User: How does a binder grip a surface crowded with long, positively charged arginines, with small nonpolar patches between them? My target is an unannotated Patulibacter protein.

Target: MPLARSTLSLVKTGVRPREFELREDGRALGSLRLGPGRAPAEATVGHRSWTLTPGACRSSVDALAADGGVGAALRAGHITLAGDRRPFATWRRNRTVGACAELAADGSTATLRIRRRTAPGLDVSIDGDLLERELLVLLAGYDLLR

Starting 72-residue minibinder: MKIENGILYLPLEYKEGGKKEKETWLFDAEDAEEELKALLRWVEEADNPEEVKQAKKEIKKALKELRKLKKQ

In silico complex, binder last:
Amino acid sequence: MPLARSTLSLVKTGVRPREFELREDGRALGSLRLGPGRAPAEATVGHRSWTLTPGACRSSVDALAADGGVGAALRAGHITLAGDRRPFATWRRNRTVGACAELAADGSTATLRIRRRTAPGLDVSIDGDLLERELLVLLAGYDLLR
Amino acid sequence: MKIENGILYLPLEYKEGGKKEKETWLFDAEDAEEELKALLRWVEEADNPEEVKQAKKEIKKALKELRKLKKQ
Repeated sequence: MPLARSTLSLVKTGVRPREFELREDGRALGSLRLGPGRAPAEATVGHRSWTLTPGACRSSVDALAADGGVGAALRAGHITLAGDRRPFATWRRNRTVGACAELAADGSTATLRIRRRTAPGLDVSIDGDLLERELLVLLAGYDLLR
Repeated sequence: MKIENGILYLPLEYKEGGKKEKETWLFDAEDAEEELKALLRWVEEADNPEEVKQAKKEIKKALKELRKLKKQ
């Protein structure tokens, strides 16, 4: 049996600030609002929200929940989720003009693949069941679009 | 590059995995400088710099031209 596949997108919906909407099958699931330069970004999925804060390295970002706890973090090509210091997933980026990226969850066959659009935004496919997939797409969006 | 009706059009040529790509990238003119800076930052860290060399030059040229237009 093939793994279940989901297709999502980040579609630019605003300028000043740059804003993207997370969609699945035309339905809005959430949003990503980018601040200028290295300013924090705002990510939302339903009623949940996070502030995406860049770390010391260019490729580091923390997703901080409203209570200040870390909901997810990307560091040195690894993703961790709240409450677990063990790596949840490996994050690889193929730095090209089109910008492709892949997330592979540790201990599972679930994968997330991303390609940048030629109009700003991302096309995303997910094979398998991926925990916190919407948050992970928004985190990846921050890393790839900022 | 060309700006018409609020859209910046930037033709880019590059390779991805050895395959040639010729694509026109589109940006909202209102925040094109910010979008081009983000794209340049991304391209400057390319896994294969030779594949993106020309595109990088065109992005830098577009940023320079855009900044000139904004000063007028």

Expert: It has to accommodate both charge and shape. Every structure and outcome here is computed, and none is confirmed by experiment.

User: W25F: good idea or bad idea for binding?

Expert: Neither, really; predicted binding holds steady. On the binder's third strand, Trp25 rests against target Val97, Gly98, Arg117 and Thr118. Phenylalanine keeps only Val97 and Thr118, suggesting that a smaller ring suffices. The starting design stays.

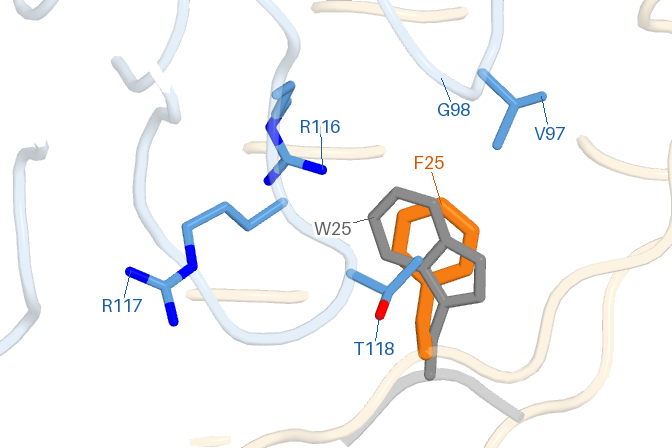
W25F, with the old side chain gray, the new one orange, and target Val97, Gly98, Arg117 and Thr118 among the blue residues. Throughout, dashed lines are the polar contacts of just the one model drawn; the text goes by what most predictions agree on, which may be fewer bonds.

User: Does T24I+W42V bind less well than the starting design?

Expert: No, it is predicted to bind better, and both substitutions carry forward. Binder position 24 only grazes target Thr118 either way. In the binder's first helix, Trp42 contacts target Arg93, Arg95, Ala99 and Leu144 and hydrogen-bonds to Thr96's backbone, whereas valine meets Asn94 and Leu144. Less bulk may fit better, but neither substitution can take sole credit.

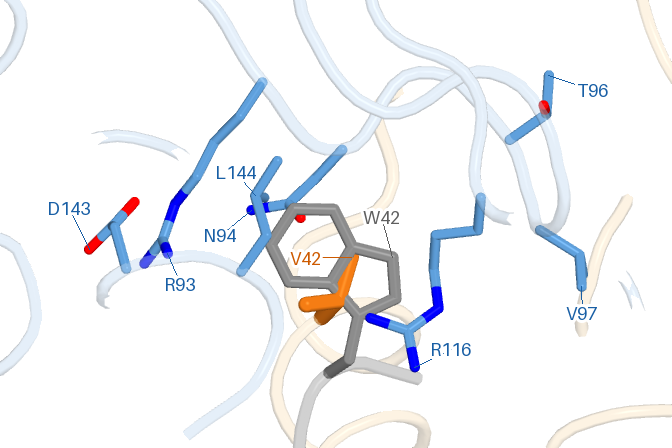
W42V beside target Arg93, Asn94, Thr96 and Leu144.

User: Does A46L retain, exceed or fall short of the binding of the best design so far?

Expert: It falls far short in the prediction. Binder loop residue Ala46 brushes target Asn94, while leucine reaches Thr96 and Val97. Its bulk may displace the binder, since other contacts disappear, including binder Glu16's salt bridge to target Arg115.

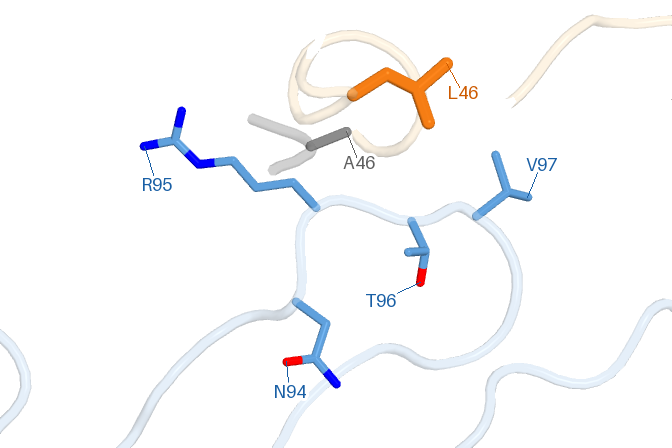
A46L beside target Asn94, Thr96 and Val97.

User: Does W25F hurt binding with T24I+W42V in place?

Expert: No, it is predicted to help, and it is kept. Binder Phe25 holds target Val97, Arg116 and Thr118 while giving up Arg117. That doesn't explain the gain, but the substitution's value apparently depends on the surrounding sequence.

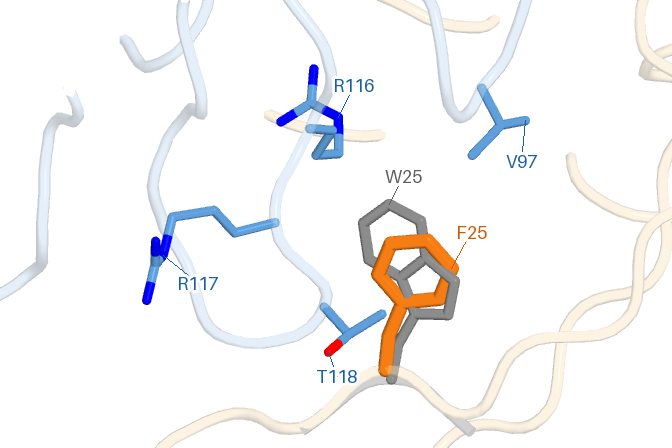
W25F beside target Val97, Arg116, Arg117 and Thr118.

User: Tell me whether D28Q affects binding.

Expert: It seems to: predicted binding weakens sharply. Asp28, on the binder's third strand, only skims target Lys12 and Val15. Its negative charge may matter near that lysine, but the mutant cannot be placed reliably, so the cause is uncertain.

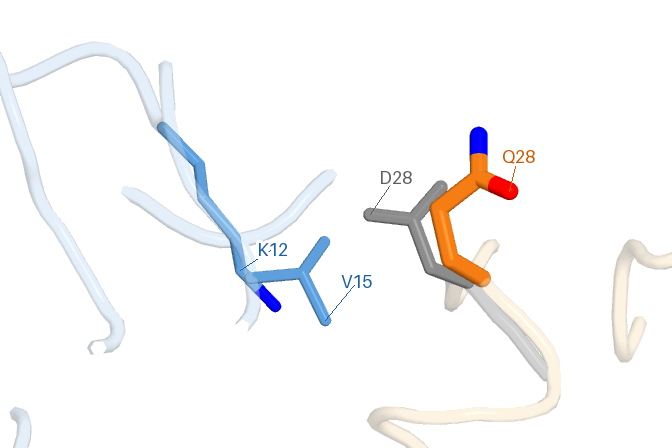
D28Q laid onto the earlier design's pose, near target Lys12 and Val15.

User: Does I24L+E45K cost us anything in binding?

Expert: Yes, a great deal of predicted binding. Binder Ile24 and Glu45 lightly touch target Thr118 and Arg58, respectively, and the mutant's position is uncertain. Lysine could be repelled by nearby arginines, though the leucine may contribute too.

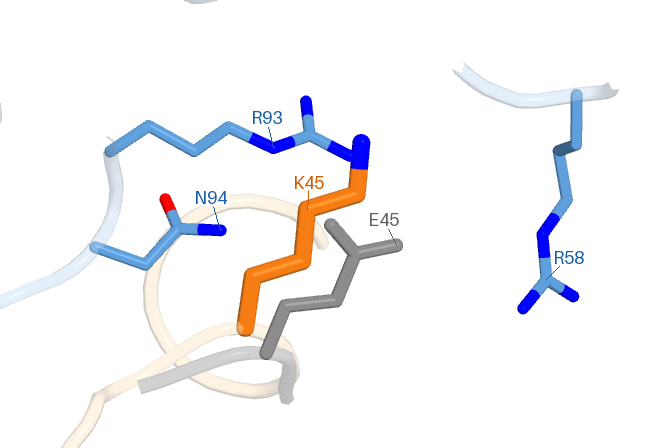
E45K laid onto the earlier design's pose, near target Arg58, Arg93 and Asn94.

User: Is E45M a good idea or a bad one?

Expert: Neither; computed binding is about level, so binder Glu45 stays. Methionine trades slight contact with target Arg58 for slight contact with Arg93 and Asn94. This helix position apparently needs no acid at this stage.

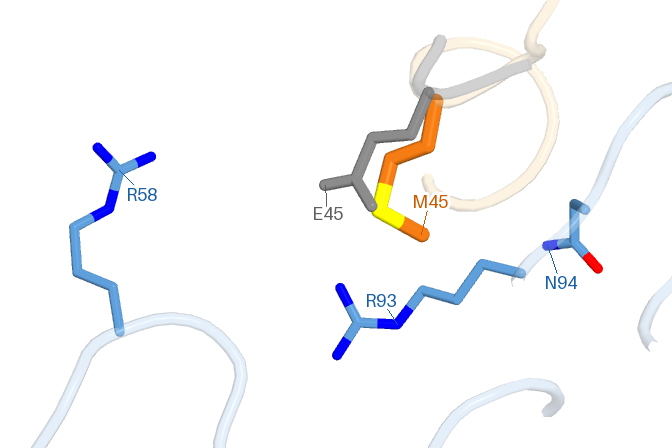
E45M beside target Arg58, Arg93 and Asn94.

User: Does the V42E mutant bind less well than the best design so far?

Expert: Yes, far less well, as modelled. Binder Val42 sits against target Leu144, whereas glutamate forms a salt bridge with Arg93. Binder Phe27 and Glu35 also lose target Pro120. The new charge pair seems a poor trade for nonpolar packing.

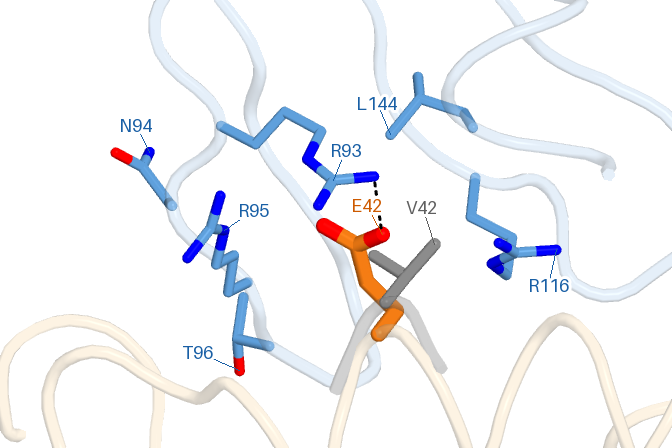
V42E beside target Arg93 and Leu144.

User: Does D47E match, exceed or fall short of the best design so far?

Expert: It exceeds it in predicted binding and carries forward. Binder loop residue Asp47 hardly reaches target Arg93, Asn94 and Arg95. Glutamate, one carbon longer, forms a salt bridge with target Arg92, and its backbone hydrogen-bonds to Asn94's. Binder Lys15 and Glu45 also gain backbone hydrogen bonds to target Thr96 and Asn94, so the extra reach may settle this whole edge.

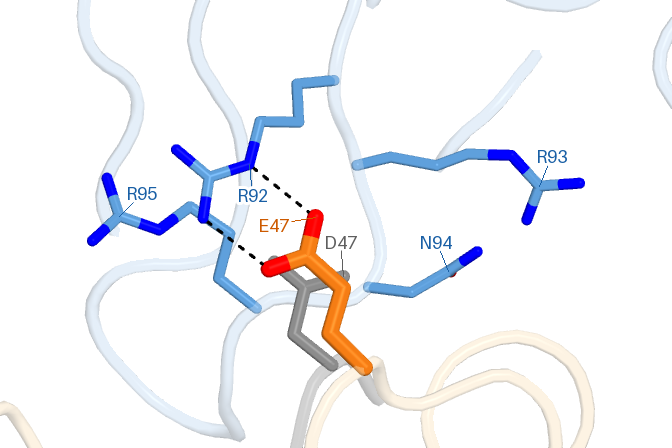
D47E beside target Arg92, Arg93, Asn94 and Arg95.

User: Does E30I+D31S hurt binding?

Expert: Yes, predicted binding suffers badly. Binder loop residues Glu30 and Asp31 form salt bridges with target Arg16 and Lys12. Isoleucine keeps only a contact with target Val15, and serine hydrogen-bonds to Lys12. Losing both bridges probably matters, although others form elsewhere.

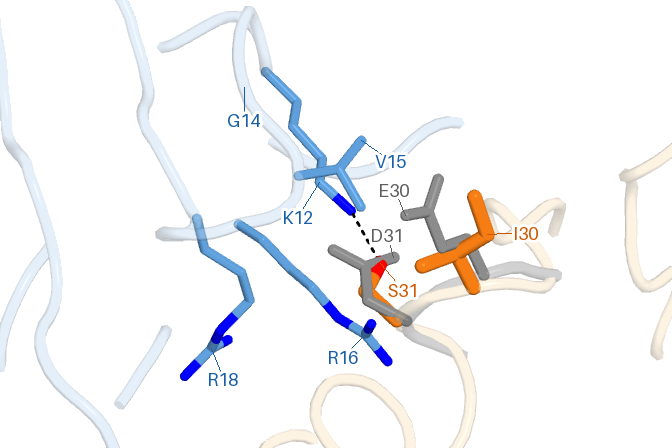
E30I+D31S beside target Lys12, Val15 and Arg16.

User: Tell me whether E23K affects binding.

Expert: It doesn't appear to in the prediction. Either side chain on the binder's third strand lies against target Thr118. Lysine brings positive charge near target Arg115, perhaps tolerated because it is flexible. Binder Glu23 stays.

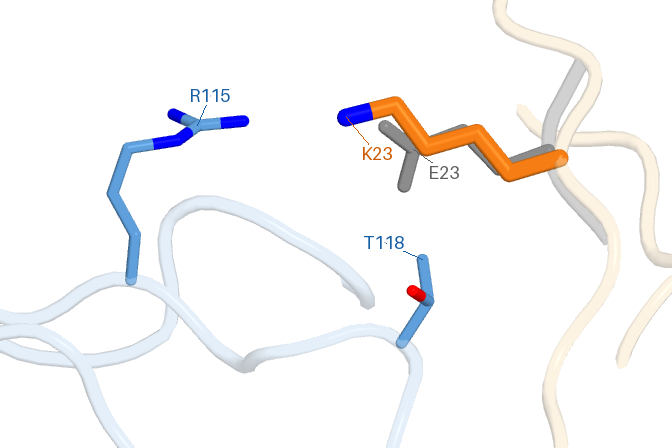
E23K beside target Arg115 and Thr118.

User: Is there any binding cost to E45Q+E47L?

Expert: Yes, a large predicted one. Binder Glu45 and Glu47 lose their salt bridges to target Arg93 and Arg92. Glutamine hydrogen-bonds to target Arg93 and Asn94, and leucine keeps the backbone bond to Asn94. Lost charge is a plausible cause, though each substitution's share is unknown.

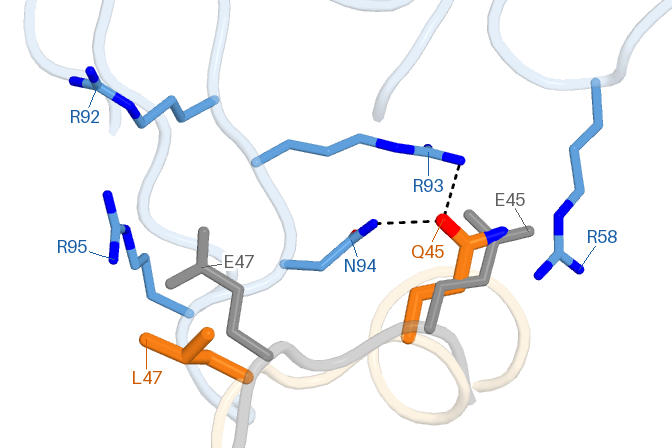
E45Q+E47L beside target Arg92, Arg93, Asn94 and Arg95.

User: Y14F+D28G: good idea or bad?

Expert: Bad; expected binding drops. Tyr14, on the binder's second strand, covers target Thr96, Val97 and Gly98, while phenylalanine, lacking the hydroxyl, keeps only Val97. Binder Gly28 loses a faint contact with target Val15 and may loosen its strand. Either change could be responsible.

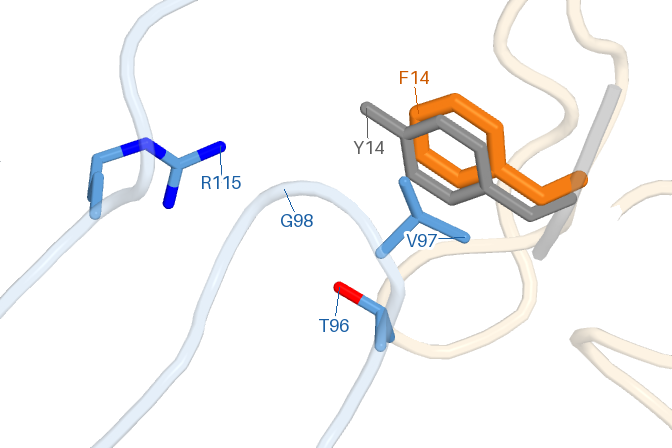
Y14F beside target Thr96, Val97 and Gly98.

User: Does F25W bind less well than the best design so far?

Expert: Yes, less well, according to the prediction. Tryptophan adds target Arg117 to the ring's contacts, but binder Tyr14 loses target Gly98, and binder Glu16 loses target Ala99. The larger ring may disturb the neighboring strand's fit.

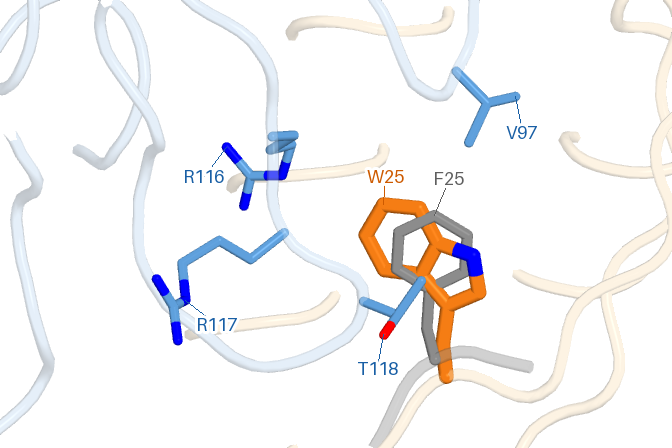
F25W beside target Val97, Arg116, Arg117 and Thr118.

User: Does K15E+L39R equal, exceed or fall short of the best design so far?

Expert: Its computed binding falls far short. Binder position 15 loses its backbone hydrogen bond to target Thr96. In the binder's first helix, Leu39 lies against target Arg116. Arginine keeps that contact and hydrogen-bonds to target Arg117's backbone, but puts like charges together. Repulsion may contribute, as may the loss of binder Glu16's bridge to target Arg115.

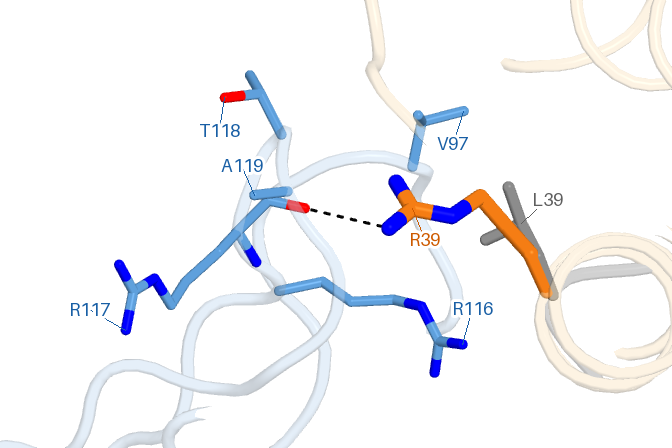
L39R beside target Arg116 and Arg117.

User: Does F25I+D28I hurt binding?

Expert: Yes, it is predicted to hurt greatly. Binder Ile25 keeps target Arg116 but loses Val97 and Thr118, while binder Ile28 gains packing against target Lys12, Val15 and Pro120. The missing ring, the missing charge or both may outweigh that gain.

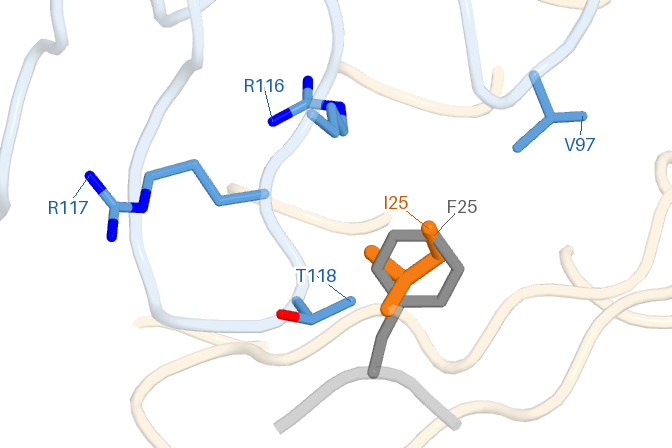
F25I beside target Val97, Arg116 and Thr118.

User: Which design is best overall?

Expert: The one carrying T24I+W25F+W42V+D47E. It is predicted to bind far better than the start, with a confidently modelled interface.

Its sequence: MKIENGILYLPLEYKEGGKKEKEIFLFDAEDAEEELKALLRVVEEAENPEEVKQAKKEIKKALKELRKLKKQ

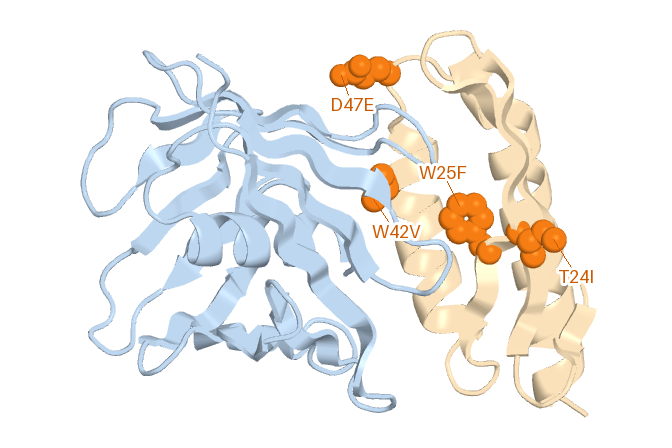
The whole final complex, with the target pale blue, the binder pale orange and the side chains that differ from the start as orange spheres.

User: What does this target want from a binder?

Expert: The predictions favor compact nonpolar packing surrounded by acids. Binder Tyr14 and Phe25 cover target Val97, with phenylalanine preferred to tryptophan once T24I+W42V is present, and binder Leu26 pairs its backbone with target Thr118. Nonpolar binder residues Phe27, Leu39 and Val42 meet target Pro120, Arg116 and Leu144, respectively.

Around them, binder Glu16, Glu30, Asp31, Glu35 and Glu47 pair with target Arg115, Arg16, Lys12, Arg18 and Arg92. The clearest evidence is for glutamate's reach at binder position 47. Binder Asp28 also seems worth keeping despite its slight contact.

The predictions disfavor leucine's bulk at binder position 46 and an acid at 42, even one that makes a salt bridge. Paired substitutions warn, less specifically, against positive charge at 39 or 45, losing the ring at 25, and stripping acids from the binder's loops.